# Nanobody substitutions against a rhodanese-like protein

The target was the rhodanese-like domain-containing protein from Pontivivens ytuae.

Target sequence: MVAEANTVVEHIPAADALGLVEHPDVQFIDLRDVREVHREGHIPGDYHCPRGMLEFWLDPTSEYAKSVFQQDKKYVFYCAAGMRSALAARTAQEMGLRNVAHIEDGFAGWRAAGGPVKERLRIL

Starting nanobody, numbered sequentially along the chain: QVQLQESGGGSVQAGGSLKLSCAASGRTISDFTLGWFRQAPGQDREFVATIHSRGITHYADSVKGRFTISRDNAKNTGYLQMNSLKPEDTAVYYCAAFELYRDSSRRVRTYWGQGTQVTVSS

Co-folded model of the target and the binder:
Amino acid sequence: MVAEANTVVEHIPAADALGLVEHPDVQFIDLRDVREVHREGHIPGDYHCPRGMLEFWLDPTSEYAKSVFQQDKKYVFYCAAGMRSALAARTAQEMGLRNVAHIEDGFAGWRAAGGPVKERLRIL
Amino acid sequence: QVQLQESGGGSVQAGGSLKLSCAASGRTISDFTLGWFRQAPGQDREFVATIHSRGITHYADSVKGRFTISRDNAKNTGYLQMNSLKPEDTAVYYCAAFELYRDSSRRVRTYWGQGTQVTVSS
């Protein structure tokens, strides 16, 4: 599944994705569970879209549609290791989201490259 | 189509300073994100700093407060000011430029320099 998804979805190494952090024409999408985000932090400027909500937040006819997915941007999906994001990026592309890519080695590759990480603040 | 040439590397004592330059040729890179990475022997290449075309910067935790990335778009050149250098900063430093294509594909391409050696002796 993942190998097949990567034949039709742009997949980029974390090192290349570092050039896109907080780029005004790019939106990183964090697919991880909220507990992973709290425990490990996240990419600065990303938008958190848990994998279970993706199709509903993408679909412009859904009552759950999110405006973040309705912008003229490159969407760079990521998860922990790049497996779920490959499948999610393919699904998003099939649903009509344009300019979709994912980080092929996930947040693990991002950390290994030394990329910037932002903590998710708890409600104070 | 973009060539990156690093300069300014060398040897310095701990606590010293160096300023690296990254001159681009072939195309204007003012719309690209510029970055510096480094690689010590036996280690993977690691992120040091990026500067976005609008001036937003990011730094690795290990260099924050000591290194400053900057750019001069008129000279098509990026810079890394390295202060308070430590022996663990010893590495080959690579300049990178990140192009986000303006066409409908929005693909990303990374251009790399050949590297410049920085050696910090204790």

Structures and outcomes alike were computed, not measured, with each effect judged by how a predictive model rated one interface against another.

## 1. Positions 98, 105 and 106

Changing phenylalanine 98 to leucine, serine 105 to glycine and arginine 106 to asparagine, all in CDR3, gave a mutant that scored far below the starting design, which remained the template. Phe98 had rested against the target's Asp16 and Gly19, and Arg106 had formed a salt bridge with its Asp72, while Ser105 only grazed the surface. The mutant could not be placed reliably, and no single substitution could be blamed.

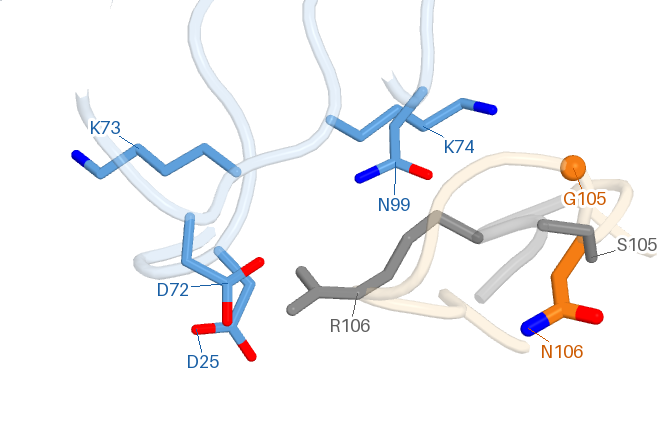
Arginine 106 to asparagine and serine 105 to glycine, laid onto the template's pose near target Asp72, Lys74 and Asn99, with old side chains gray, new ones orange and target residues blue. The close-ups each come from a single predicted structure, whose polar contacts are dashed; the discussion ignores those that don't recur across predictions.

## 2. Positions 54, 56 and 101

Arginine 54 to threonine and isoleucine 56 to threonine in CDR2, with tyrosine 101 to glycine in CDR3, ranked better and became the template. Contact fell at the two CDR2 positions, with the target's Pro24 and Glu22 respectively, and position 101 had no lasting contact either way. The binder's His52, however, left Pro24 for Glu22 and hydrogen-bonded to the target's Val21 backbone, while Arg106 gained a bond to the Asp72 backbone. Smaller side chains may have let the loops settle, though their contributions were not separated.

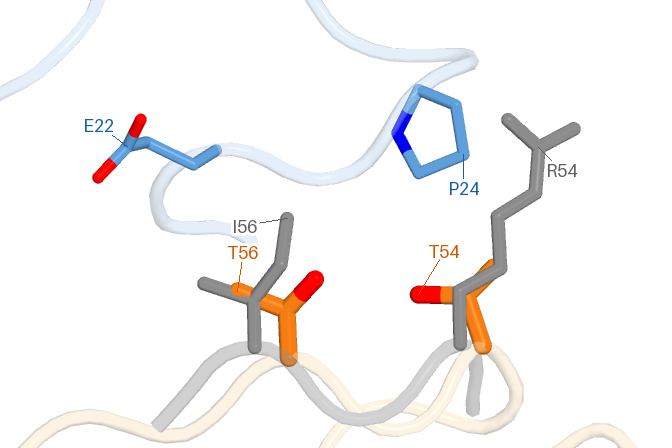
Arginine 54 to threonine and isoleucine 56 to threonine, with target Glu22 and Pro24.

## 3. Position 104

Serine 104 to threonine in CDR3 left the ranking essentially unchanged, and the template was kept. Serine had brushed the target's Arg98 and Asn99, and threonine brushed only Asn99. The binder's Phe47 picked up the target's Gly115, but an extra methyl group at the interface's edge apparently mattered little.

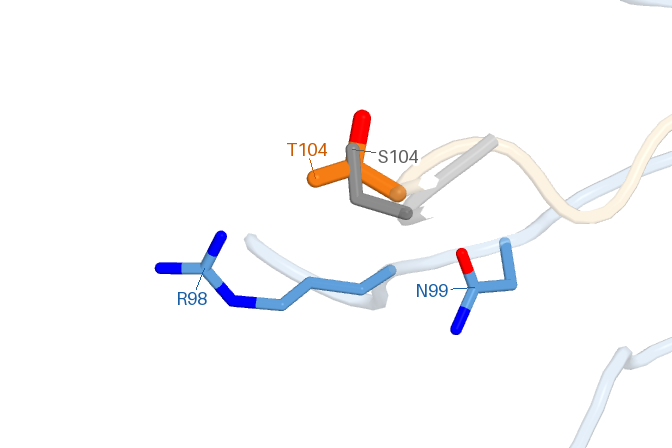
Serine 104 to threonine, with target Arg98 and Asn99.

## 4. Positions 104, 106 and 108

The CDR3 mutant combining serine 104 to asparagine, arginine 106 to tryptophan and valine 108 to proline was far inferior by the score and was dropped. Asn104 made no lasting contact. Trp106 lay against the target's Asp25 and Lys74 but lost arginine's interactions with Asp72 and Asn99. Pro108 lost valine's backbone hydrogen bond to the target's Glu10 and its contact with Lys74. Farther away, the binder's Thr33 lost its bond to the target's Gly19, and Phe47 switched backbone partners from Ala113 to Gly114, suggesting a disturbance well beyond CDR3.

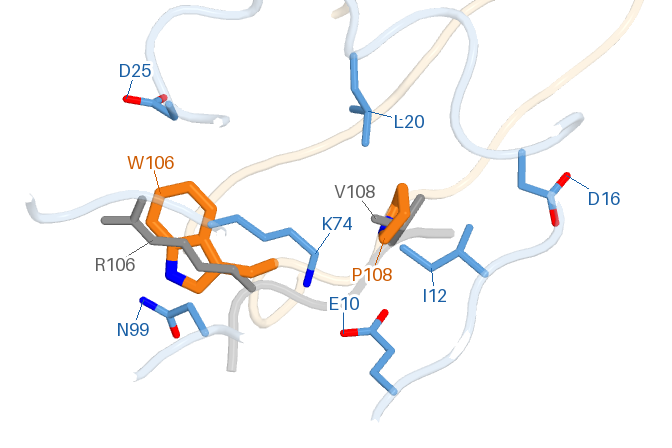
Arginine 106 to tryptophan and valine 108 to proline, with target Glu10, Ile12, Leu20, Asp25 and Lys74.

## 5. Position 52

With histidine 52 to leucine in CDR2, the mutant was predicted to bind better, and it became the template. Histidine had hydrogen-bonded to the target's Val21 backbone and touched Glu22 and His23, whereas leucine touched only His23. The binder's Val108 also lost its bond to Glu10, but Phe47 gained the target's Gly115 and Thr54 settled against Pro24. A compact nonpolar side chain may have seated its neighbors well enough to outweigh the lost bonds.

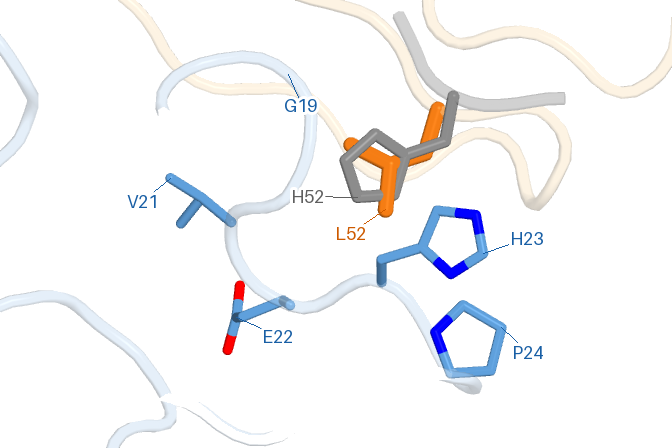
Histidine 52 to leucine, with target Val21, Glu22, His23 and Pro24.

## 6. Positions 52, 106 and 107

Leucine 52 to lysine, arginine 106 to glutamine and arginine 107 to asparagine together ranked far worse, so the template stood. The substitutions put a charge where Leu52 had met the target's His23 and removed the CDR3 arginines that had met its Asp72 and Glu10. No dependable binding arrangement emerged to show which mattered most.

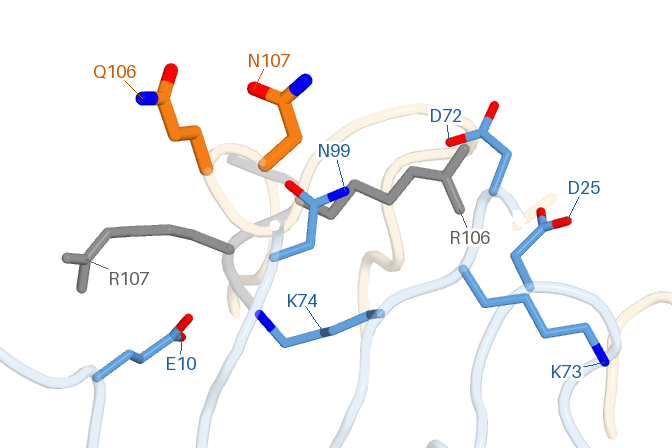
Arginine 106 to glutamine and arginine 107 to asparagine, laid onto the template's pose near target Glu10, Asp25, Asp72 and Lys74.

## 7. Position 98

On its own, phenylalanine 98 to asparagine scored far below the template and was discarded. The aromatic ring had covered Asp16 and Gly19 on a target helix, while the small amide only skimmed Gly19 and Leu20. The whole binder shifted, with Thr33 moving from the target's Gly19 to His23 and Phe47 leaving Leu18. Glycine leaves a flat patch on a helix, and a broad ring there probably held the nanobody in register.

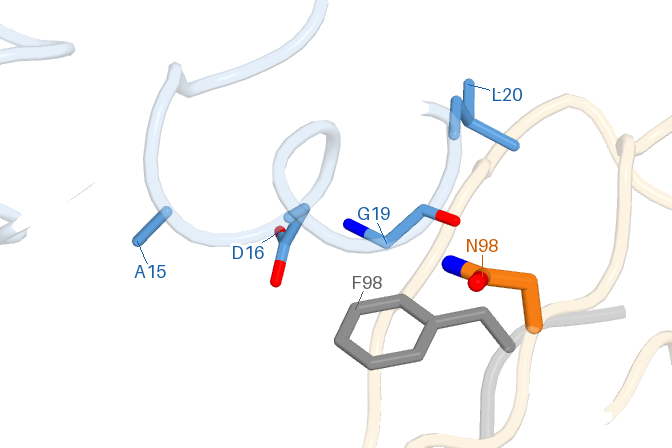
Phenylalanine 98 to asparagine, with target Asp16, Gly19 and Leu20.

## 8. Positions 50, 58 and 106

Threonine 50 to valine and histidine 58 to methionine in CDR2, combined with arginine 106 to asparagine, were expected to hurt and were not kept. Position 50 stayed only lightly engaged. Met58 kept the target's Val21 and Pro116 and added Pro44, but lost Glu22. Asn106 hydrogen-bonded to the target's Asn99 while giving up Asp25 and Asp72. New contacts, including a salt bridge from the binder's Arg102 to Asp25, evidently did not compensate for the combined losses.

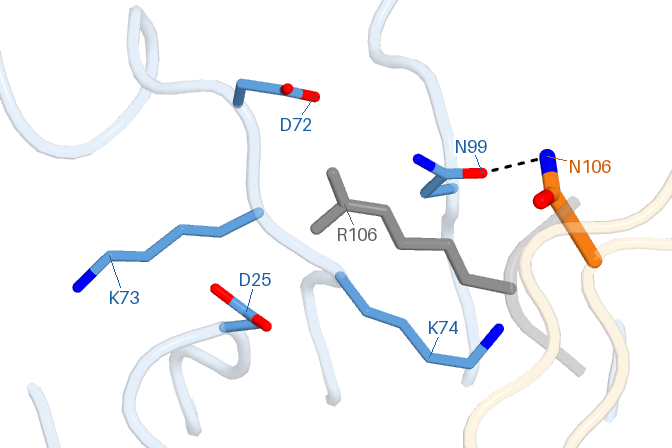
Arginine 106 to asparagine, with target Asp25, Asp72, Lys74 and Asn99.

## 9. Position 105

Serine 105 to tyrosine scored level with the template and was not adopted. Both side chains made only glancing contact with the target's Glu10, Lys74 and Asn99, so the large ring seemed to find nothing to fill. The neighboring Arg107 lost its contact with Glu10 at no evident cost.

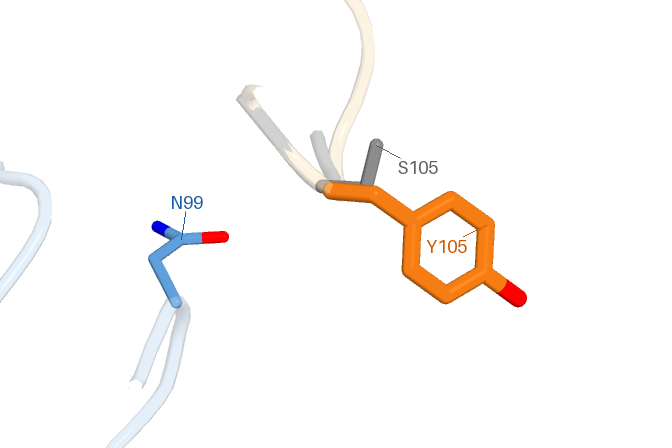
Serine 105 to tyrosine, with target Asn99.

## 10. Position 105

Serine 105 to asparagine was expected neither to help nor to hurt, and the template stayed. Serine's faint contacts gave way to a hydrogen bond with the target's Lys74. That bond involved backbone and brought no evident benefit, consistent with a tolerant, peripheral position.

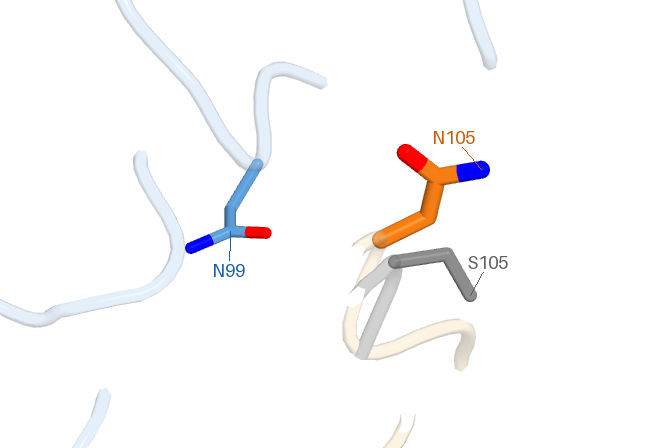
Serine 105 to asparagine, with target Asn99.

## 11. Positions 33, 52 and 105

A mutant with threonine 33 to asparagine, leucine 52 to tyrosine and serine 105 to isoleucine ranked far worse and was set aside. In CDR1, Thr33 had touched the target's Gly19 and hydrogen-bonded to its backbone, while Leu52 had met His23. The new complex was too uncertain to interpret. Since position 105 had tolerated other substitutions, suspicion fell more on the other two.

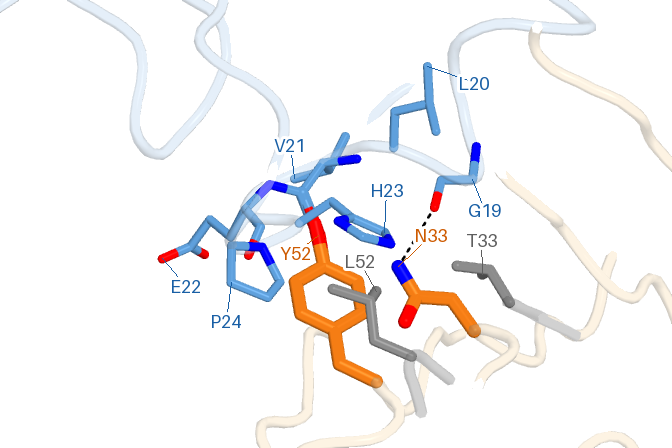
Leucine 52 to tyrosine and threonine 33 to asparagine, with target Gly19 through Pro24.

## 12. Position 106

Arginine 106 to tyrosine was predicted to bind about as well as the template, which was retained. Tyrosine lost the salt bridge to the target's Asp72 and the bond to the Asp25 backbone. It kept hydrogen bonds to the Asp72 backbone and Lys74, still lay against both residues and Asn99, and added Lys73. The charge was therefore dispensable here, perhaps because tyrosine preserved reach and coverage.

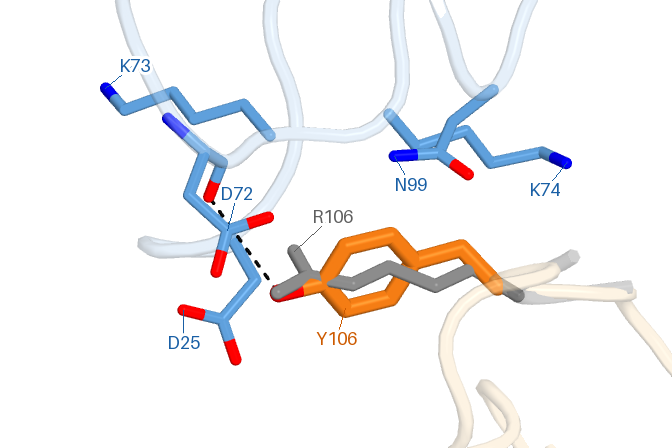
Arginine 106 to tyrosine, with target Asp25, Asp72, Lys73, Lys74 and Asn99.

## 13. Position 52

Leucine 52 to phenylalanine proved far inferior by the score, leaving the template in place. Leucine had met only the target's His23, but the ring spread across Leu20, Val21, Glu22 and His23. The binder's Leu100 gained the target's Val26, while Phe47 lost Gly115. The contacts did not readily explain so large a drop, although a ring larger than histidine's may have crowded this loop.

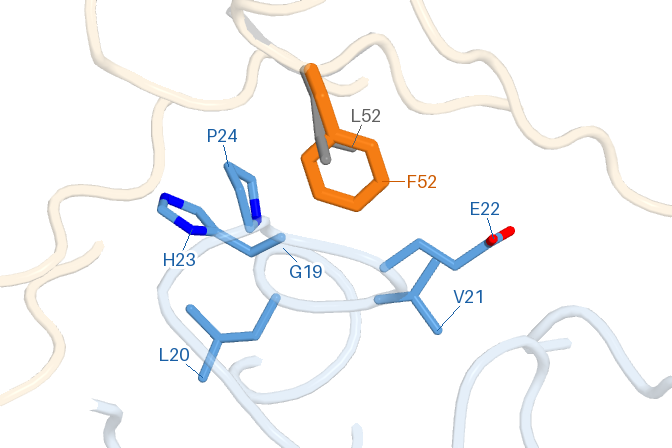
Leucine 52 to phenylalanine, with target Leu20, Val21, Glu22 and His23.

## 14. Position 54

Threonine 54 to isoleucine ranked alongside the template and was not carried forward. Both branched side chains rested on the target's Pro24, and nothing else changed. Modest contact with the proline ring appeared sufficient, with or without a hydroxyl group.

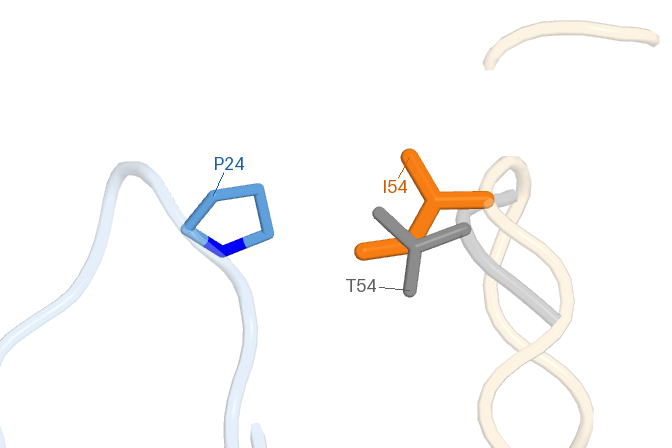
Threonine 54 to isoleucine, with target Pro24.

## 15. Position 58

Histidine 58 to lysine was predicted to bind worse, so the template kept histidine. Lysine still touched the target's Val21 and Glu22 and turned the Glu22 hydrogen bond into a salt bridge, but it lost Pro116. The binder's Phe47 and Thr54 also lost Gly115 and Pro24 on the target, although Val108 gained Glu10 and Ile12. Histidine's ability to combine ring packing with hydrogen bonding was probably worth more than an ion pair.

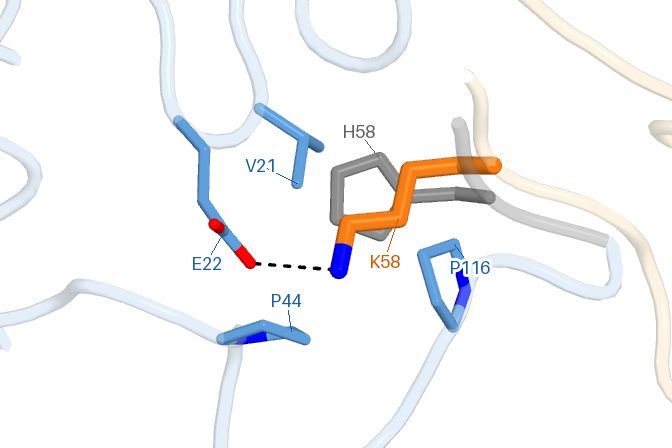
Histidine 58 to lysine, with target Val21, Glu22, Pro44 and Pro116.

## 16. Positions 52, 56 and 58

Three CDR2 substitutions, leucine 52 to phenylalanine, threonine 56 to asparagine and histidine 58 to aspartate, scored far below the template and were dropped. Phe52 again spread along the target's loop, and Asn56 made no lasting contact. Asp58 lost histidine's interactions and placed a negative charge beside the target's Glu22, while the binder's Phe47 lost Leu18, Ala113 and Gly114. Repulsion was plausible, but Phe52 alone had already caused a large drop.

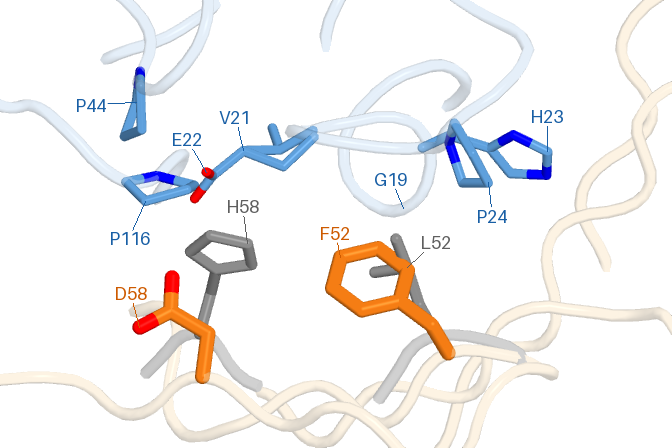
Leucine 52 to phenylalanine and histidine 58 to aspartate, with target Val21, Glu22, His23 and Pro116.

## 17. Positions 98, 100 and 104

Phenylalanine 98 to arginine, leucine 100 to valine and serine 104 to asparagine ranked far worse and were not kept. The mutant had no trustworthy placement on the target. Leu100 and Ser104 had made only faint contacts, so losing the ring over the target's Asp16 and Gly19 was the likeliest cause, though it was not isolated here.

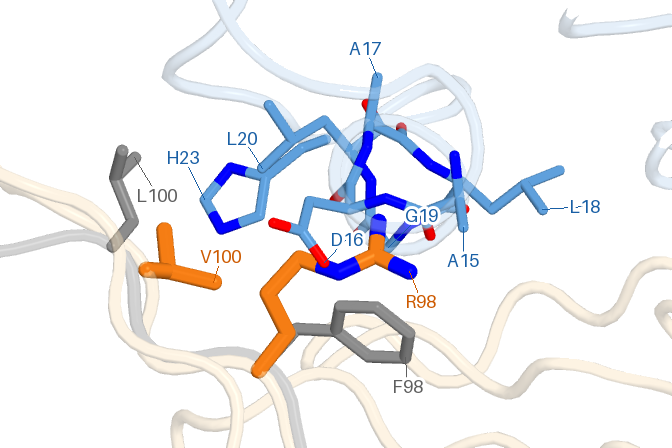
Phenylalanine 98 to arginine and leucine 100 to valine, laid onto the template's pose near target Asp16, Gly19, Leu20 and His23.

## The best design and the target's preferences

Mutant 5 was the best design, ranking far better than the start with a confidently predicted interface. It carried histidine 52 to leucine, arginine 54 to threonine, isoleucine 56 to threonine and tyrosine 101 to glycine.

Final sequence: QVQLQESGGGSVQAGGSLKLSCAASGRTISDFTLGWFRQAPGQDREFVATILSTGTTHYADSVKGRFTISRDNAKNTGYLQMNSLKPEDTAVYYCAAFELGRDSSRRVRTYWGQGTQVTVSS

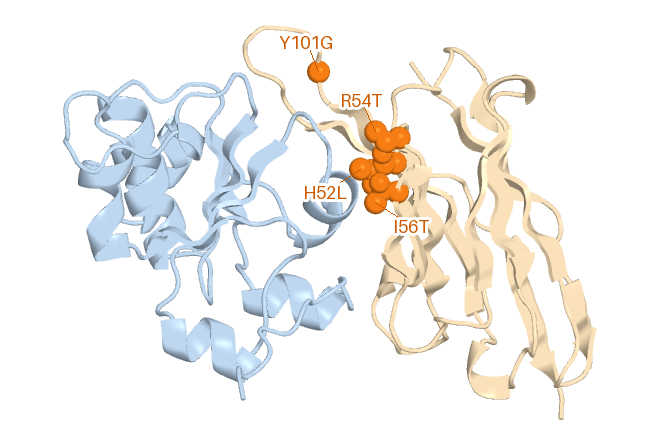
The final complex, with the target pale blue, the binder pale orange and side chains differing from the start as orange spheres.

The predictions favored covering the target's helix from Asp16 to Gly19 with the binder's Phe98, flanked by hydrogen bonds from Thr33 and Thr110. Framework residues Phe37 and Phe47 met the target's Leu18, with Phe47 also spanning Ala113 to Pro116, though neither was varied.

Along the target's loop from Val21 to Pro24, they favored a compact hydrophobic leucine at binder position 52, a small branched residue at 54, and a histidine at 58 that both packed and hydrogen-bonded. Near the target's Asp72 and Lys74, position 106 suited a long, hydrogen-bonding side chain, either arginine or tyrosine. Positions 104 and 105 were tolerant but offered no gain.

The predictions argued against giving up the ring at 98, introducing a bulky aromatic at 52, or replacing histidine at 58, especially with an acid facing the target's Glu22. Extra contacts and new salt bridges did not reliably improve the ranking.